Scientist: We start with a nanobody against a DUF4351 domain-containing protein from Cyanophyceae. How does it sit?

Target: MREDIMKESVIYQDIKSQGKAEGKAEGKQEGEANLIKILLNSRFGQIEPDLTEIINQLSVEQLESLGTLLLNFESESDLRDWLTQQD

Starting nanobody: EVQLVESGGGLVQTGDSLRLSCAASGSLSNFVAMAWFRQAPGKQRELVARVWSSSKTEYADFAKVRFTISRDTAKQTVYLQMSSLRPEDTAVYYCAVWLPLRRYWGQGTQVTVSS

Backbone model:
Amino acid sequence: MREDIMKESVIYQDIKSQGKAEGKAEGKQEGEANLIKILLNSRFGQIEPDLTEIINQLSVEQLESLGTLLLNFESESDLRDWLTQQD
Amino acid sequence: EVQLVESGGGLVQTGDSLRLSCAASGSLSNFVAMAWFRQAPGKQRELVARVWSSSKTEYADFAKVRFTISRDTAKQTVYLQMSSLRPEDTAVYYCAVWLPLRRYWGQGTQVTVSS
């Protein structure tokens, strides 16, 4: 009936809107993680694989915090020290 | 949440060996490091040994020769093998685990080394 069609249309629009929002959030995190890895590789050379996996899983907030500090890092060891800090 | 349970502490004599274990519950998929610390009465808690997610290890100077940190990835367990124990090693030994920017502590296990 018309009500069933309208409900399905509303549900479809909600799913599409959620999928678009999730895609934007994932794209931002991926982009920031990739940029951080590029900058770290430029400064220190290829970083250890465990660190690349950790960076890939950091939140946007954590990546942006790292981004403000990485220019002060002198070595990969400083990144490991930063990761063990408490907030 | 991560919970850490230490075991293996006790009373031993100078020269003895002891193995501490720390079992983690919860997810450690993104762990940064696991470590042992110790705290003697009236002193600050100090690092004994650490193992990074890369598997590289580091030790305090007093531990470099006599202690070995290792882990069992399948069991989410970190170990501290202590050899040639001395009375100055008497302390509560704590397990620690880091996830990015987050640290978890165990309750500690007492090690007492008598003369």

Colleague: Every structure and binding outcome here is computed, not measured. Numbering each chain sequentially, the binder's CDR1 rests Asn30 on target Ile54 and Gln57, and Val32 on Leu83. In CDR2, Ser53 and Ser54 hydrogen-bond to target Asp50, while Trp52 lies against Arg80 and Thr84. CDR3 sets Pro100 on target Leu58, and Trp98, Leu101 and Arg103 along the end of the target's chain, from Trp82 to Gln86.

Scientist: Does the first mutation, R103T, weaken binding?

Colleague: Yes, the prediction is far worse. The binder's Arg103 lies against target Gln86 and hydrogen-bonds to it. Threonine may be too short to reach, though the variant has no reliable pose to confirm that.

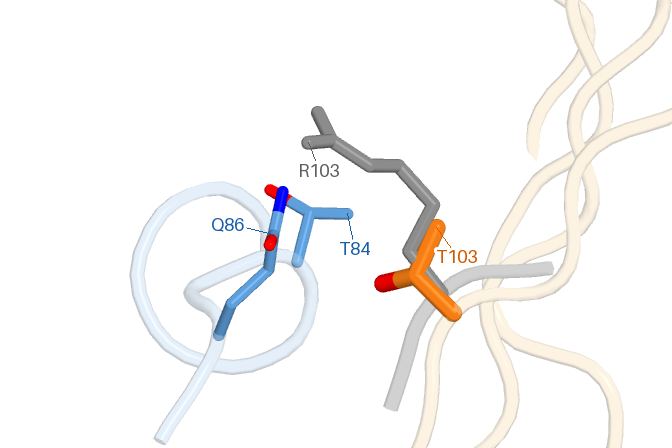
R103T near target Thr84 and Gln86, overlaid on the earlier pose, with the old side chain gray, the new one orange and target residues blue. These views use one predicted model apiece and draw its polar contacts as dashes; the text counts only contacts that most of the models share.

Scientist: After S53G and L101E together, how well does the nanobody bind?

Colleague: Probably less well, and its placement becomes uncertain. Glycine removes the hydroxyl available to target Asp50. Glutamate puts a charge where Leu101 nestles against target Trp82, Leu83 and Gln85. Burying charge is usually costly, but the two effects can't be separated here.

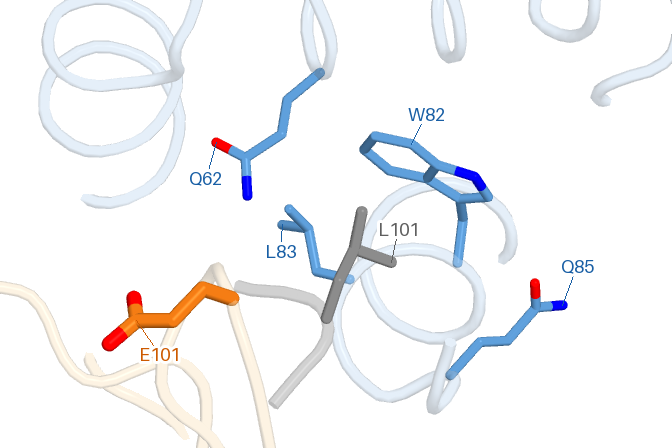
L101E overlaid on the earlier pose, beside target Gln62, Trp82, Leu83 and Gln85.

Scientist: Suppose I claim the S54T variant and the starting design bind about equally. True or false?

Colleague: False; the variant is predicted to bind far worse. The binder's Ser54 bonds to target Asp50 through its backbone, which threonine could also do. Its branching might disturb the loop, but no dependable pose emerges to explain the loss.

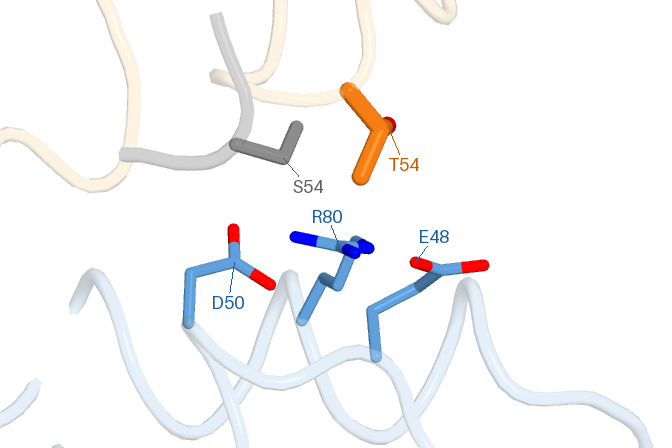
S54T with target Glu48, Asp50 and Arg80.

Scientist: Is combining F31L, S53G and S54N an upgrade?

Colleague: Yes, a predicted upgrade, and it becomes the best design so far. Asn54 keeps the backbone bond to target Asp50, adds a hydrogen bond to Glu48, and rests against Glu48 and Arg80. Gly53 gives up serine's bond to Asp50, and Leu31 only grazes target Ile54, as phenylalanine did. Asparagine's longer polar reach is a plausible cause, though none of the three is isolated.

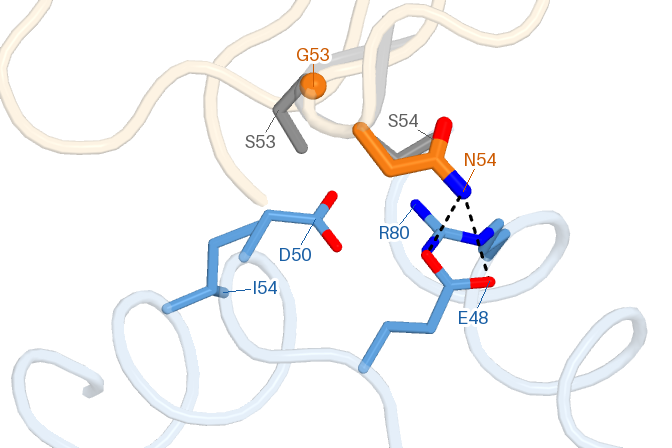
S54N and S53G with target Glu48, Asp50, Ile54 and Arg80.

Scientist: Building on that design, does L31E weaken binding?

Colleague: Yes, sharply, according to the prediction, which no longer settles on a pose. The binder's Leu31 only brushes target Ile54, so lost contact explains little. Perhaps a negative charge is unwelcome near the target's acidic Asp50 and Glu53.

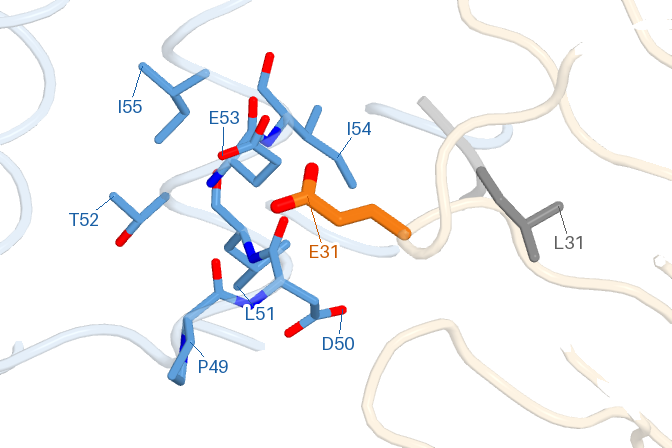
L31E overlaid on the earlier pose, beside the target stretch from Pro49 to Ile55.

Scientist: How well does it bind after V32G?

Colleague: Probably far less well. The binder's Val32 makes a hydrophobic contact with target Leu83. Glycine has no side chain to offer and may loosen CDR1 too, which could be why no convincing arrangement appears.

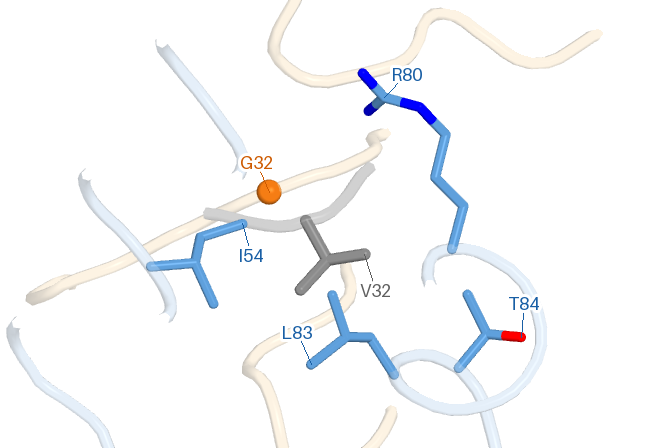
V32G overlaid on the earlier pose, with target Ile54, Arg80, Leu83 and Thr84.

Scientist: A variant with N30R, K56S and E58D binds about as well as the best design so far. True?

Colleague: False; it's expected to bind worse. Arg30 still touches target Gln57 but loses asparagine's contact with Ile54. Ser56 can't make the salt bridge that the binder's Lys56 forms with target Glu48. Binder position 58 has no lasting contact either way, so I suspect the first two mutations.

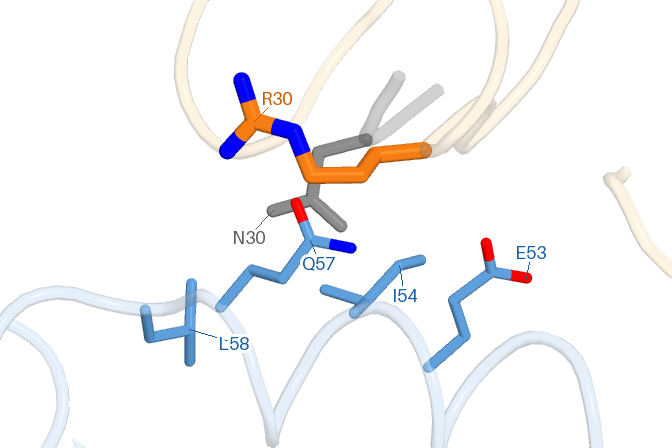
N30R with target Glu53, Ile54, Gln57 and Leu58.

Scientist: Would L101T with R103K be an upgrade?

Colleague: Yes, the prediction improves, making this the best design so far. Yet Thr101 gives up leucine's packing and its backbone bond to target Leu83, and merely skims Gln57, Leu58, Ser59 and Gln62. Lys103 grazes target Asp87, where arginine lay on Gln86.

Elsewhere, the binder's Asn30 moves from target Ile54 to Glu53, Val32 gains Ile54, Arg50 gains Thr84, and Pro100 leaves Leu58. The nanobody seems to reseat itself, and the mutated residues' own contacts don't explain the gain.

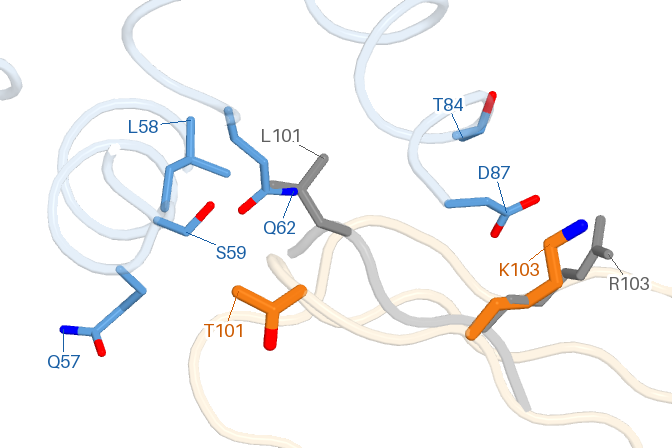
L101T and R103K, with the old binder overlaid on the new pose, near target Gln57, Leu58, Ser59, Gln62, Thr84 and Asp87.

Scientist: With those carried forward, do R50Y and G53F weaken binding?

Colleague: Yes, greatly, in the model, and no pose is trustworthy. Tyrosine replaces the flexible, charged Arg50 that leans on target Thr84. Phenylalanine puts a large ring where Gly53 just brushes target Asp50. Either ring might crowd the interface.

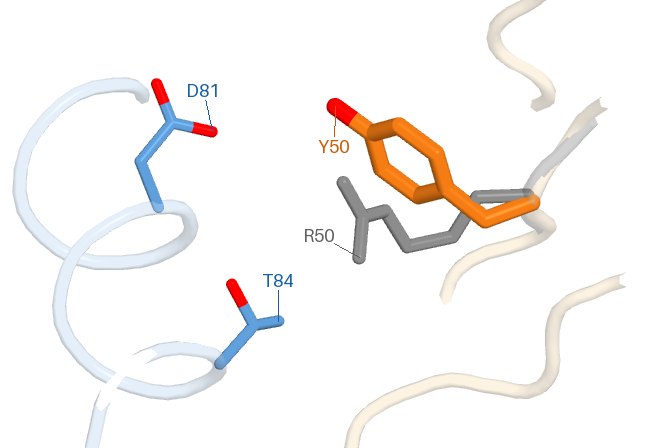
R50Y overlaid on the earlier pose, with target Asp81 and Thr84.

Scientist: And how well does it bind after T101F alone?

Colleague: Probably better, so this is now the best design so far. Where threonine only skimmed the surface, Phe101 presses against target Gln62, Trp82 and Leu83, and the backbone bond to Leu83 returns. A broad nonpolar ring seems to suit those tryptophan and leucine neighbours. The binder's Asn30 also returns to target Ile54 and Lys103 settles on Gln86, while the last gains at Asn30, Val32 and Arg50 disappear.

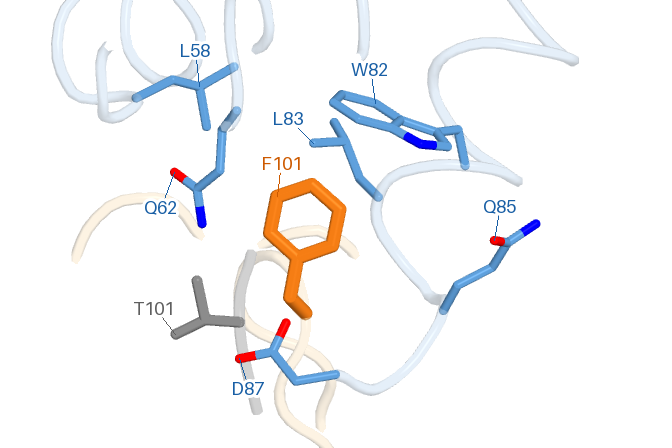
T101F, with the old binder overlaid on the new pose, among target Leu58, Gln62, Trp82, Leu83, Gln85 and Asp87.

Scientist: True or false: adding W52E, N54Q and R102Q leaves binding about equal?

Colleague: False; predicted binding is far worse, with no clear pose. Glutamate removes the Trp52 ring that covers target Arg80 and Thr84. Glutamine lengthens Asn54, possibly spoiling its bond to target Glu48. Arg102 hardly meets target Gln85, but its replacement, like W52E, makes the binder more negative against an acidic target. Any of these could contribute.

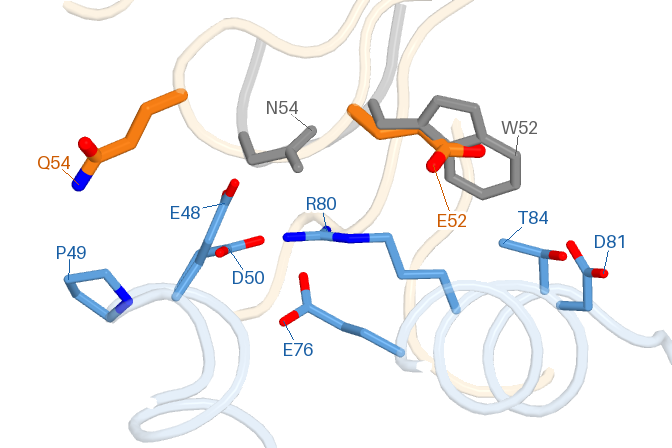
N54Q and W52E with target Glu48, Pro49, Asp50, Glu76, Arg80, Asp81 and Thr84.

Scientist: Is W98T an upgrade over the best design so far?

Colleague: No, it's a large predicted downgrade. The binder's Trp98 lies against target Thr84. Little threonine probably can't cover that surface or brace CDR3 as the ring might, though the variant's position is too uncertain to tell.

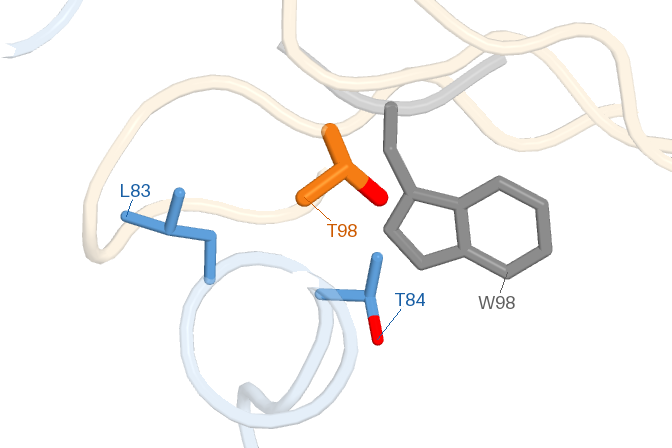
W98T with target Leu83 and Thr84.

Scientist: Does G53R weaken binding?

Colleague: Yes, the predicted drop is large, despite new contacts. Gly53 scarcely meets target Asp50 and Arg80, whereas Arg53 lies against Asp50 and Ile54 and forms a salt bridge with Glu53. The binder's Ser29 and Trp98 gain hydrogen bonds too.

However, Asn54 shifts its packing from target Glu48 and Arg80 to Asp50, and the binder's Pro100 loses its contact with target Ile54. I infer that making room for arginine costs more than the salt bridge repays.

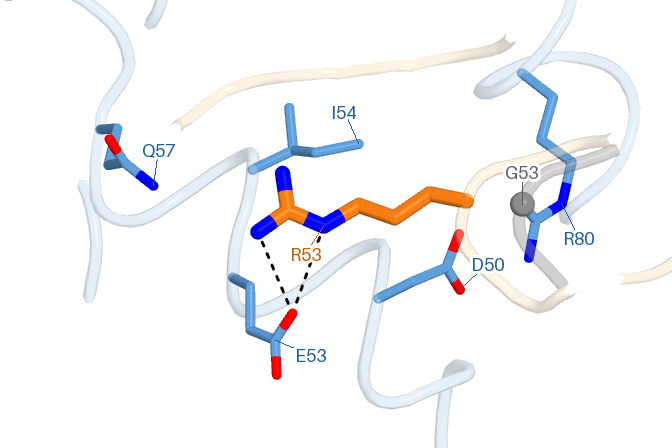
G53R with target Asp50, Glu53, Ile54, Gln57 and Arg80.

Scientist: How well does it bind with V32F, G53R and F101Q together?

Colleague: Probably far less well, and it finds no credible placement. G53R is already unfavorable alone. On top of that, Phe32 may be too bulky for valine's spot on target Leu83, and Gln101 removes the ring from target Gln62, Trp82 and Leu83. Their separate costs are unknown.

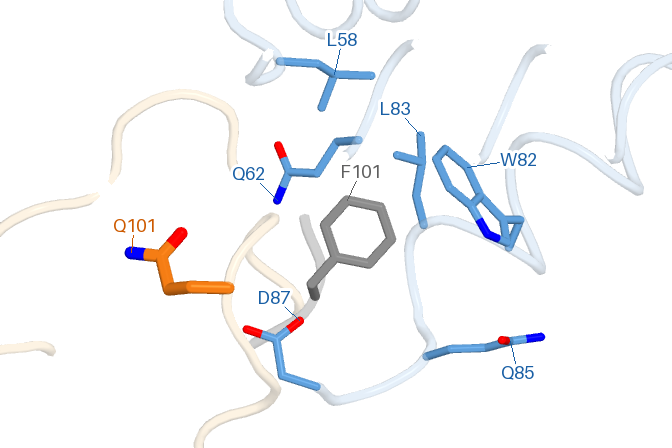
F101Q overlaid on the earlier pose, among target Leu58, Gln62, Trp82, Leu83, Gln85 and Asp87.

Scientist: I claim a variant with L31I, V32L and L99F about matches the best design so far. Does that hold?

Colleague: No, it's predicted to bind worse. Leu32 extends valine's contact with target Leu83 to Ile54 and Thr84. But Ile31 loses its light touch on Ile54, and Phe99 only grazes Leu83, as leucine did. The binder's Asn54 also loses its hydrogen bond to target Glu48, so extra bulk may be nudging CDR2 out of place.

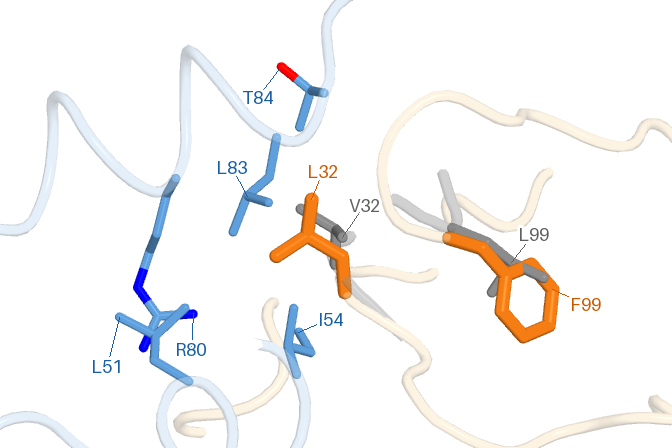
V32L and L99F with target Leu51, Ile54, Arg80, Leu83 and Thr84.

Scientist: Is N54I with F101H an upgrade?

Colleague: No, it's a steep computed downgrade, without a firm pose. Isoleucine's side chain can't make Asn54's hydrogen bond to target Glu48, and it branches like the threonine tried there. Histidine offers target Trp82 and Leu83 a smaller, more polar ring than Phe101. Both could hurt.

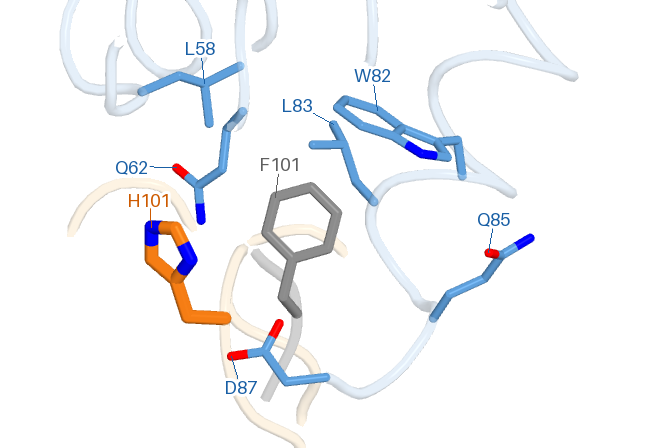
F101H overlaid on the earlier pose, among target Leu58, Gln62, Trp82, Leu83, Gln85 and Asp87.

Scientist: Which design comes out best overall?

Colleague: The one from the T101F round. Relative to the start it carries F31L, S53G, S54N, L101F and R103K. It is predicted to bind far better, with a confidently modelled interface.

Final nanobody: EVQLVESGGGLVQTGDSLRLSCAASGSLSNLVAMAWFRQAPGKQRELVARVWGNSKTEYADFAKVRFTISRDTAKQTVYLQMSSLRPEDTAVYYCAVWLPFRKYWGQGTQVTVSS

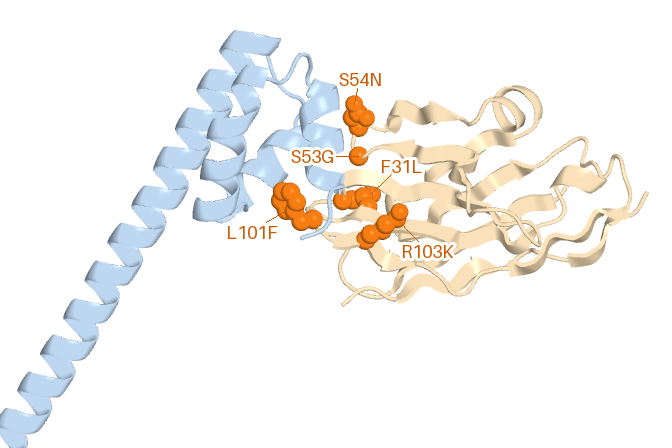
The whole final complex, with the target pale blue, the binder pale orange and side chains that differ from the start as orange spheres.

Scientist: So what does this target want from a binder?

Colleague: The predictions favor nonpolar cover on its last helix. That means phenylalanine at binder position 101 against target Gln62, Trp82 and Leu83, valine at 32 on Leu83, and tryptophans at 52 and 98 over Arg80 and Thr84. The binder's Asn30 and Pro100 rest on target Ile54.

Around that, they favor polar partners: asparagine at 54 for target Glu48 and Asp50, with a small residue at 53, and a long, positive side chain at 103 near Gln86. Some of these preferences rest on grouped mutations and are less certain.

They argue against shrinking binder positions 32, 98 or 103, adding bulk at 53, branching next to the backbone at 54, or putting negative charge at 31. Even a new salt bridge can come with weaker predicted binding when neighbouring contacts are displaced.